Designing a minibinder for L-dopachrome isomerase

The target is L-dopachrome isomerase from Eubacteriales.

Target sequence: MPFIHVRTSGKISAEQKQELKADFGKQIGLLPGKTEQWLMIQFEEGCGLYFQGNEDPCALLDISVYGGAGSEAYENLTRALSGDIEKVLGIPGNRIYVKYAETEYWGWNKENF

Starting binder sequence: QSLAERMEALLEEIREFIKEHDVDFADLYADVRMLYRAYEDGDPNMTEESFEELLEIYEEEFEERREAVLN

Predicted structure:
């Protein structure tokens, strides 16, 4: 059920999207019980995104989950996803935010959980 | 025991454990319920083997969470 929304000021090539998709699919299991089977990813590139008052490359990973994971699991996933963004997109880790939003209501196939 | 019966059993076990211990395992319950519904609908992009692999992941996750609560 997790959704990873990647927002960045830079461009993301088709090859980079495929690499990040594969990496995120492998790493979502750092949230216990999550698998790529129910993972949704959106890449939103070319955003008017500023950090520390400037336009240098930066990114926000906005991650929605149904139910909660422990703080350790979230830290592990943050480390892994930030590393993937730095490796694949060349964005420095100190210009990457990762945030989590837990929600009470999530629907799939015409029904809420 | 069939995959459907295993999924039904796991759903019941999770629900009973949530009730008895007042734990927030709703996400795991939902994952297993989605798997069960996809299995019953006959999702053309999944095989018996892939359903079983995911079910085993959820069975193991429940056991790990259960042990953490009881220990």
């Amino acid at each position: 059920m997790p959704f990873i929304h990647v927002r960045t000021s830079g461009k993301i090539s088709a090859e980079q999207k495929q690499e990040l998709k594969a990496d995120f699919g492998k790493q979502i299991g750092l949230l216990p019980g999550k698998t790529e089977q129910w993972l949704m990813i959106q890449f939103e590139e070319g955003c008017g995104l500023y950090f520390q008052g400037n336009e240098d490359p930066c990114a926000l990973l906005d991650i929605s989950v149904y139910g909660g994971a422990g703080s350790e699991a979230y830290e592990n996933l943050t480390r892994a996803l930030s590393g993937d963004i730095e490796k694949v997109l060349g964005i420095p880790g100190n210009r990457i935010y990762v945030k989590y939003a837990e929600t009470e209501y999530w629907g799939w196939n015409k029904e809420n959980f | 025991q069939s995959l459907a019966e295993r999924m039904e059993a796991l759903l019941e076990e999770i629900r009973e454990f949530i009730k008895e211990h007042d734990v927030d395992f709703a996400d795991l319950y939902a994952d297993v319920r989605m798997l069960y519904r996809a299995y019953e609908d006959g999702d053309p992009n999944m095989t018996e083997e892939s359903f079983e692999e995911l079910l085993e992941i959820y069975e193991e996750e429940f056991e790990e969470r259960r042990e953490a609560v009881l220990n």

All structures are computed rather than measured, as is every judgment that a change improves, reduces or maintains binding.

1. Q: How do the binder changes D31->N and E61->Q compare with the reference, here the starting design? A: The variant scores below it. Binder D31 forms a salt bridge with target K34, and binder E61 rests against target P32 and G33. The variant cannot be placed reliably on the target. Losing negative charge near K34 is a plausible cause, though neither change is isolated.

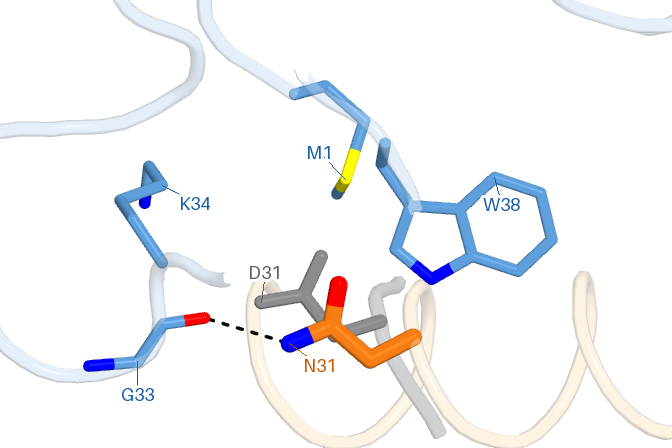
Binder D31->N, with the old side chain gray, the new one orange, and target M1, G33, K34 and W38 blue. Dashes in these pictures mark polar contacts in a single prediction; the text goes by what most predictions agree on, which may be fewer bonds.

2. Q: What does A26->K do in the binder? A: It is predicted to strengthen binding, and this variant becomes the reference. Alanine contacts only target Y66, while lysine also reaches target G67. The longer side chain probably covers this patch better, although binder D27 loses its own contact with Y66.

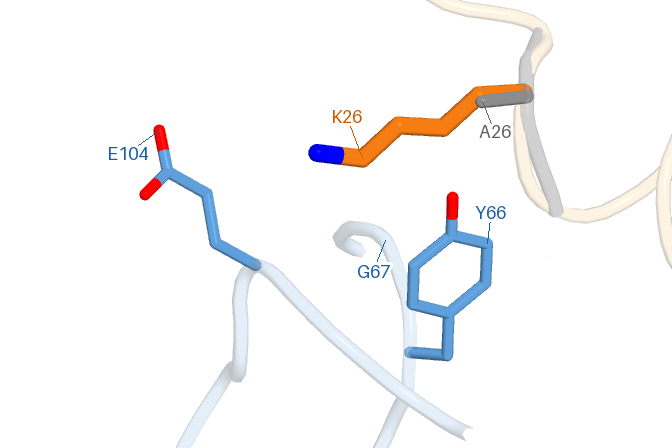
Binder A26->K beside target Y66, G67 and E104.

3. Q: How does the binder fare with D27->V, A30->Y and Y58->I? A: It underperforms badly in silico, with no dependable bound model. Valine cannot keep the salt bridge to target K34, nor isoleucine the hydrogen bond to target W38. Tyrosine may also be too large for the spot where binder A30 meets target M1, Y66 and F113.

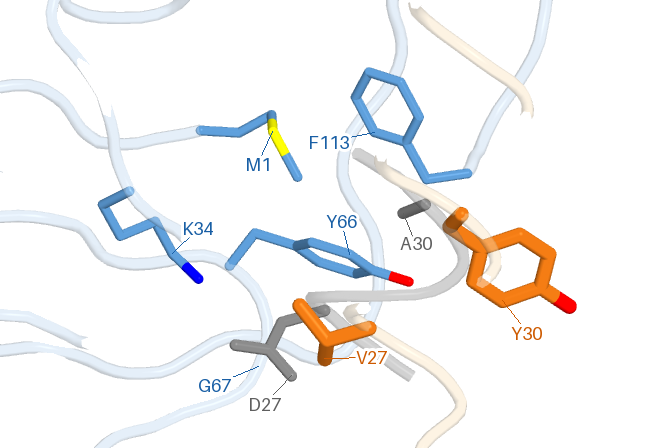
Binder A30->Y and D27->V with target M1, K34, Y66, G67 and F113.

4. Q: What follows from binder K26->V and M34->V? A: The pair is predicted to be very damaging. In the reference, K26 lies against target Y66 and G67, and M34 nestles among target M1, W38, W108 and F113. The new contacts are uncertain, but short, branched valine probably lacks the reach of either residue, and it suits a helix less well.

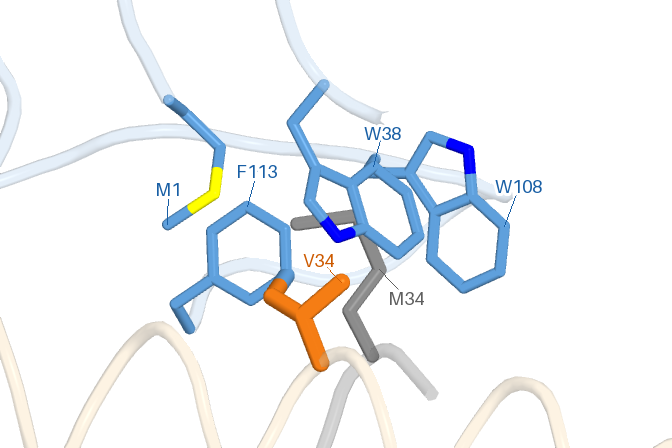
Binder M34->V with target M1, W38, W108 and F113.

5. Q: What about M34->Q, R37->H and R65->E in the binder? A: This variant scores far below the reference, and its position on the target is unresolved. Glutamine brings a polar group to the aromatic cluster. Histidine is unlikely to reproduce arginine's hydrogen bonds to the backbone of target W108 and N109, or its salt bridge with target E111. Glutamate cannot donate a hydrogen bond to the backbone of target P32. Any of these could contribute.

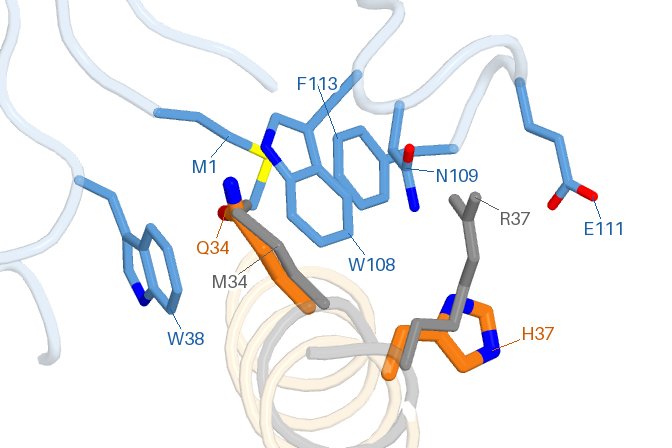
Binder M34->Q and R37->H with target M1, W38, W108, N109, E111 and F113.

6. Q: How do binder A38->S and E64->R perform? A: They outperform the reference in silico and are carried forward. Serine, like alanine, only grazes target W38 and W108. Arginine brushes target P32, where glutamate had no lasting contact. Elsewhere, binder D27 regains target Y66, and binder R37 loses its packing against target E111. These small shifts do not clearly explain the gain.

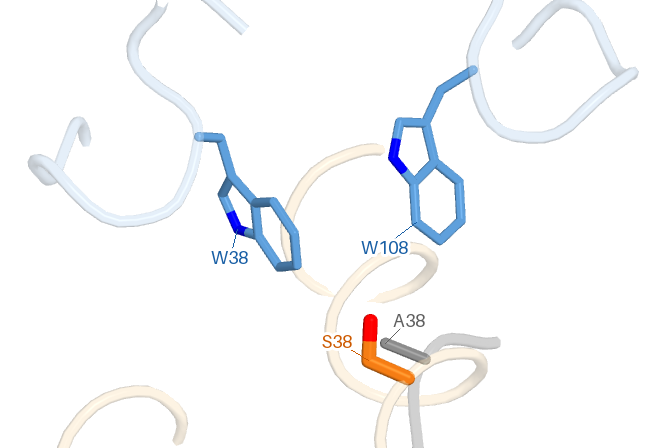
Binder A38->S near target W38 and W108.

7. Q: What is the effect of binder R65->D alone? A: It is predicted to weaken binding greatly, and no trustworthy complex emerges. Arginine sits near the like-charged target K34, so an acid might seem attractive. However, arginine also donates a hydrogen bond to the backbone of target P32, and its reach or bonding apparently outweighs the repulsion.

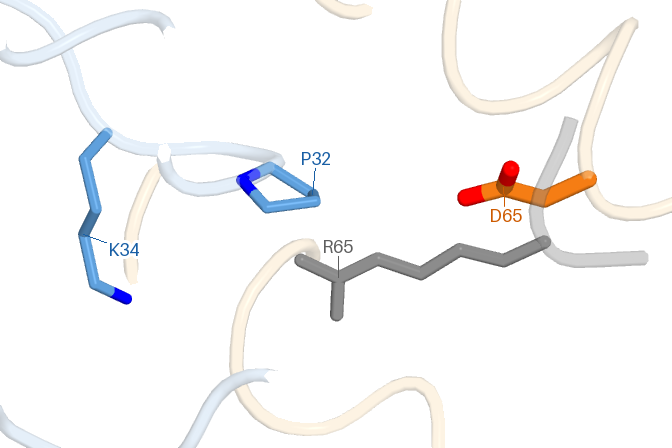
Binder R65->D near target P32 and K34.

8. Q: Where do K26->E and R37->T leave the binder? A: It scores below the reference. Glutamate still contacts target Y66. Threonine keeps target W108 but loses arginine's bonds to target N109 and E111, and the salt bridge from binder D31 to target K34 also goes. These polar losses seem to outweigh new contacts from binder D27 and R33 to target G67 and F113, respectively.

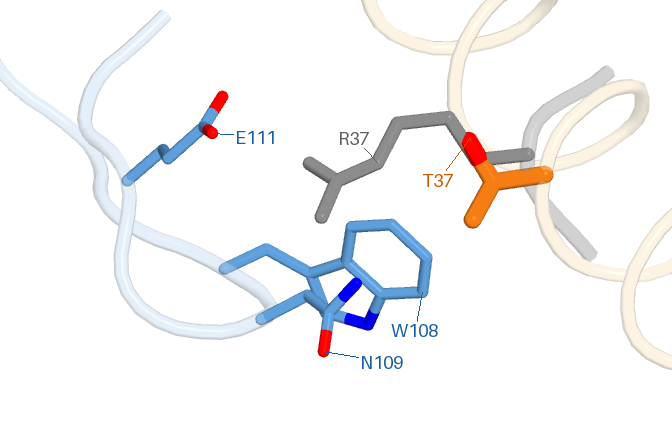
Binder R37->T with target W108, N109 and E111.

9. Q: What happens with binder E61->D and R64->Y? A: The variant underperforms in silico. Aspartate, one carbon shorter, only skims target P32 and G33, against which glutamate rests. Tyrosine loses arginine's light touch on P32. Together they probably leave this target loop less well covered.

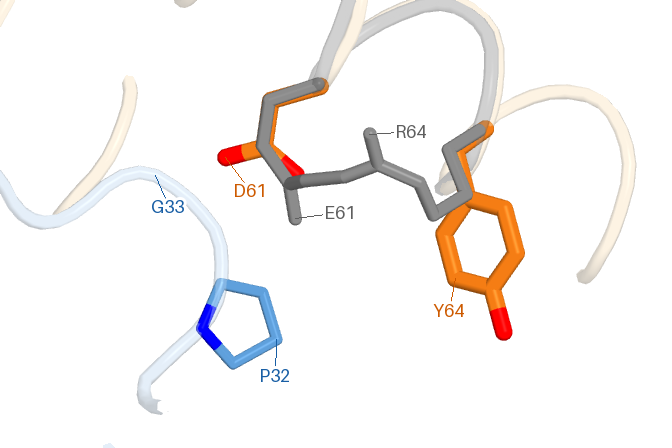
Binder E61->D and R64->Y with target P32 and G33.

10. Q: How does the binder respond to R33->Y and P44->L? A: The pair is predicted to be advantageous and joins the reference. Position 33 trades a salt bridge with target E111 for contact with target W108 and F113, rings that plausibly suit tyrosine. Loop position 44 has no consistent contact before or after, though an indirect contribution is possible. Binder K26 also gains a salt bridge with target E104.

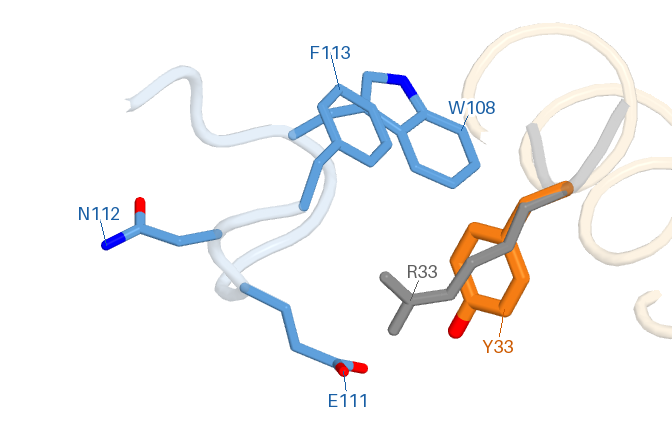
Binder R33->Y with target W108, E111, N112 and F113.

11. Q: What do binder L35->A and M46->V do? A: They are predicted to be tolerated, with no clear gain, and the reference stands. Position 35 stays at the fringe of target W38, while valine loses most of methionine's contact with target Q37. Binder R37 loses its salt bridge to target E111, but added packing, including binder I57 against target G33, may compensate.

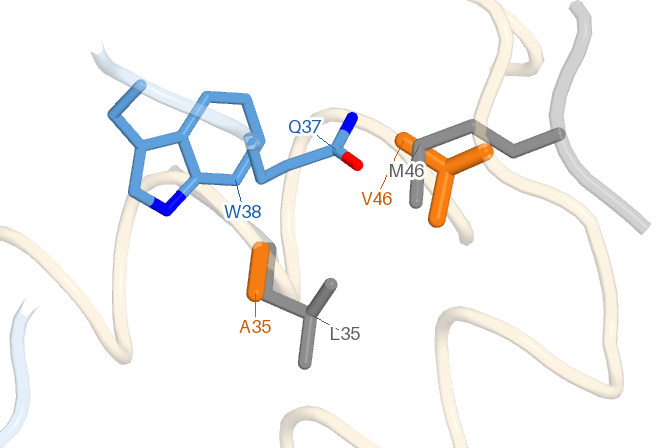
Binder M46->V and L35->A near target Q37 and W38.

12. Q: How do binder R37->K and Y58->W compare? A: They score below the reference. Lysine keeps target W108 but not the salt bridge to target E111. Tryptophan lies against target T35 and W38, and hydrogen bonds to the backbone of target G33 instead of to W38. Binder K26 and D31 lose their salt bridges, suggesting that the larger ring may shift the interface.

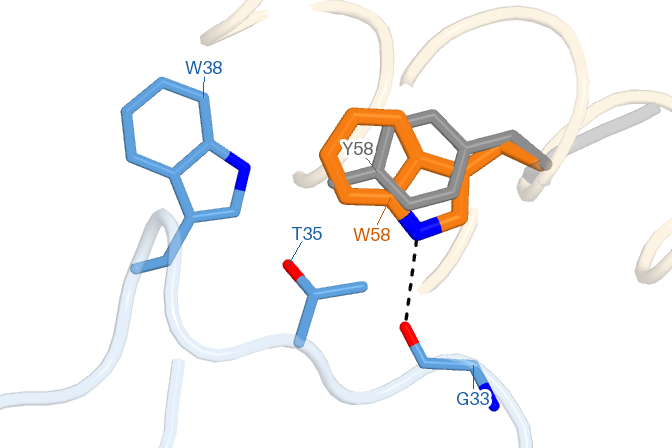
Binder Y58->W with target G33, T35 and W38.

13. Q: What comes of binder D24->E and Y58->F? A: Binding is predicted to weaken sharply. Position 24 loses its faint contact with target G67 and G68. Phenylalanine touches target T35 but lacks the hydroxyl that bonds to target W38, and the salt bridges of binder K26 and D31 again disappear. The missing hydroxyl is a likely factor, though it is not tested alone.

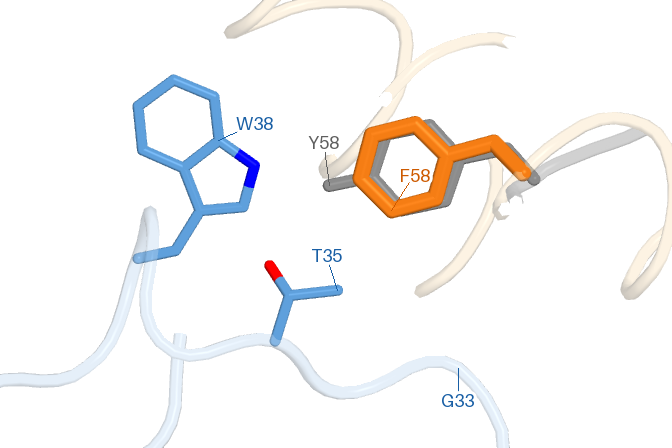
Binder Y58->F with target G33, T35 and W38.

14. Q: How does a binder with K26->P, Y33->R and E61->D fare? A: It underperforms severely in silico. Proline keeps target Y66 but loses the salt bridge to target E104. Arginine recovers target E111 at the expense of target W108 and F113, and aspartate holds target G33 but not P32. Binder D31 also loses its salt bridge, so the drop may be cumulative.

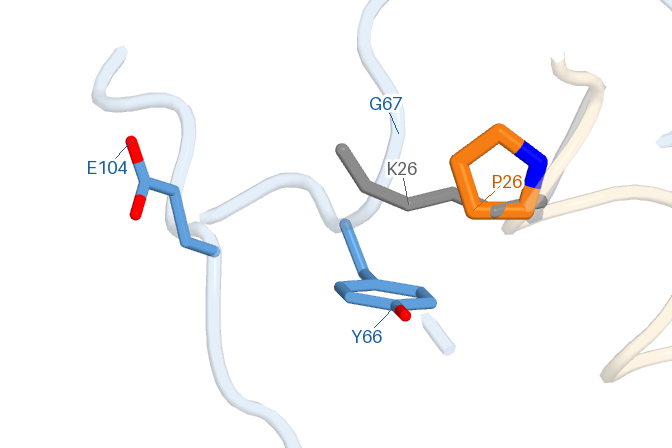
Binder K26->P beside target Y66, G67 and E104.

15. Q: What results from binder Y33->F and Y58->F? A: The variant scores far below the reference and has no reliable bound arrangement. Both rings lose a hydroxyl. Phenylalanine at 33 could in principle still meet target W108 and F113, but at 58 it cannot keep the hydrogen bond to target W38. A second large drop involving Y58->F points toward that bond, without proving it.

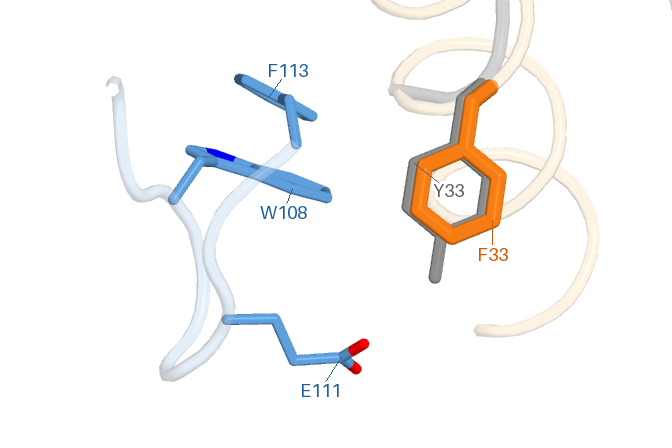
Binder Y33->F with target W108, E111 and F113.

16. Q: What about binder H21->Y, Y29->R and L35->A? A: This variant outperforms the reference in silico and replaces it. Position 21 stays off the interface, arginine newly brushes target Y66, and position 35 still grazes target W38. Binder M46 gains target W38 and binder I57 gains target G33, while binder R65 loses its hydrogen bond to target P32. Closer seating may explain the gain, but no single change can be credited.

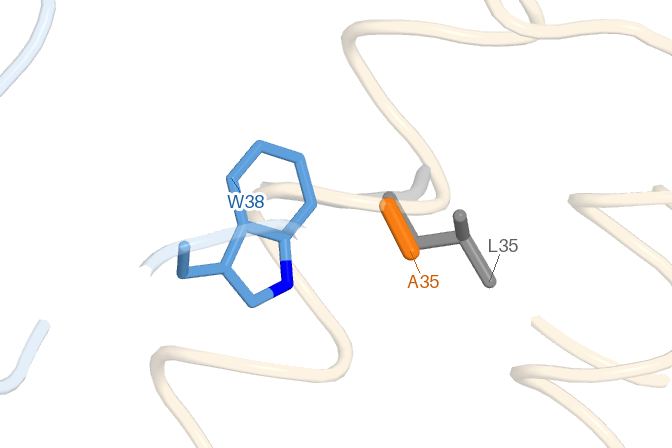
Binder L35->A near target W38.

17. Q: How do binder D22->G and N71->S perform? A: They score about level with the reference and are not kept. Both are loop positions without stable target contact before or after, which probably explains the indifference.

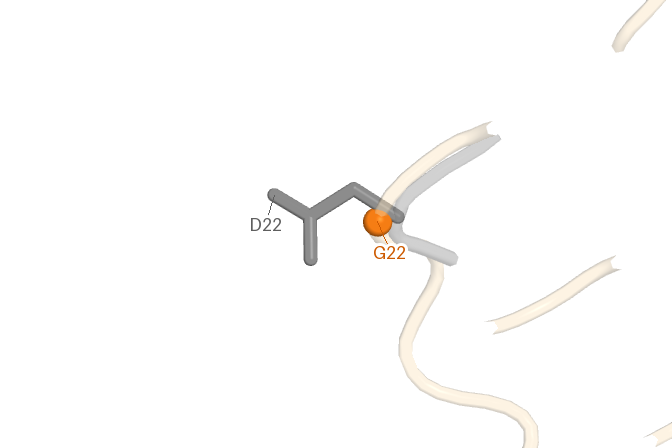
Binder D22->G, with no target residue close enough to show.

18. Q: What is the effect of binder R15->E and S50->R? A: Binding is predicted to stay about the same, so the reference is retained. Position 15 does not engage the target in either form. The new arginine reaches target Q37, but binder I57 loses target G33, and the two effects may cancel.

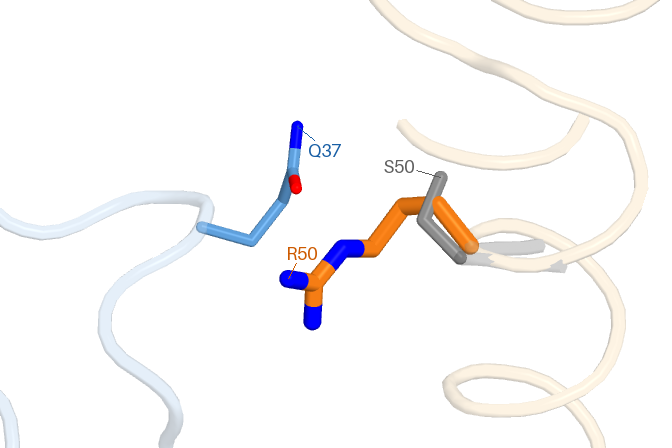
Binder S50->R beside target Q37.

19. Q: What do D27->W and D31->S do to the binder? A: They are predicted to be highly damaging. Both salt bridges to target K34 vanish. Tryptophan spreads over target M1, G33, Y66 and G67, while serine hardly reaches target M1 and W38. Binder K26 and A30 lose target Y66, and A30 also loses target M1. The bulky ring seems to displace its neighbours without making up for the lost charges.

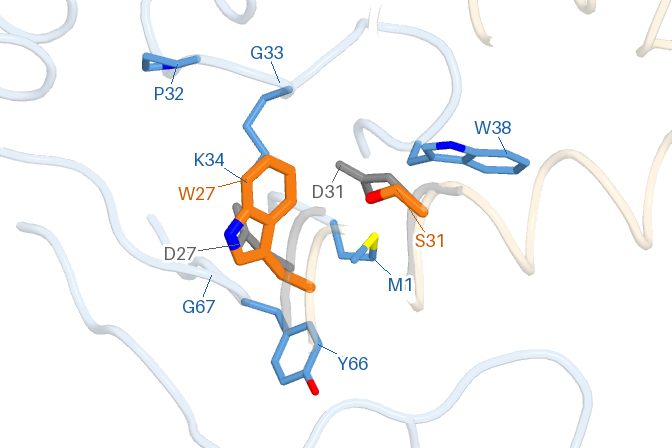
Binder D27->W and D31->S with target M1, P32, G33, K34, W38, Y66 and G67.

The best design is variant 16, which scores far above the start and has a confidently predicted interface. It carries H21->Y, A26->K, Y29->R, R33->Y, L35->A, A38->S, P44->L and E64->R.

Final binder sequence: QSLAERMEALLEEIREFIKEYDVDFKDLRADVYMAYRSYEDGDLNMTEESFEELLEIYEEEFERRREAVLN

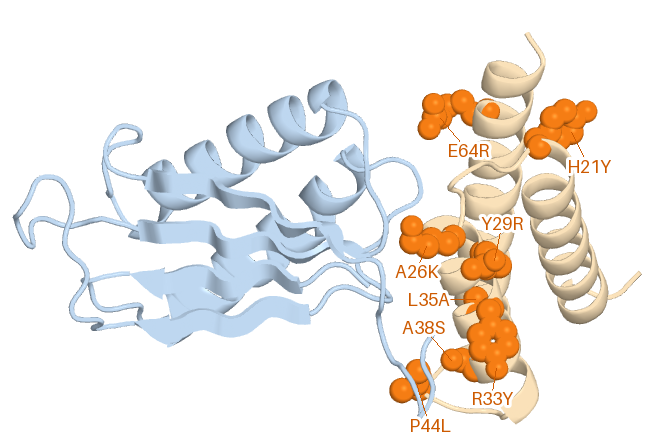
The final complex, with the target pale blue, the binder pale orange, and side chains that differ from the start as orange spheres.

On the binder's second helix, the predictions favor a hydrophobic centre flanked by charges. Small A30, aromatic Y33 and flexible M34 together cover target M1, W38, Y66, W108 and F113, and binder R37 lies along W108. Acidic D27 and D31 of the binder pair with target K34, while long, positive K26 spans target Y66 and E104.

On the third helix, they favor tyrosine at 58 to hydrogen bond with target W38, glutamate at 61 to reach target P32 and G33, and arginine over an acid at 65. Hydrophobic binder L54 and I57, with loop residues L44 and M46, cover target G33, T35, Q37 and W38.

Most of the evidence comes from combined changes, but it argues against removing the binder's acids at 27 and 31, adding bulk at 27 or 30, shortening 34, 37 or 61, making 34 polar, or replacing Y58.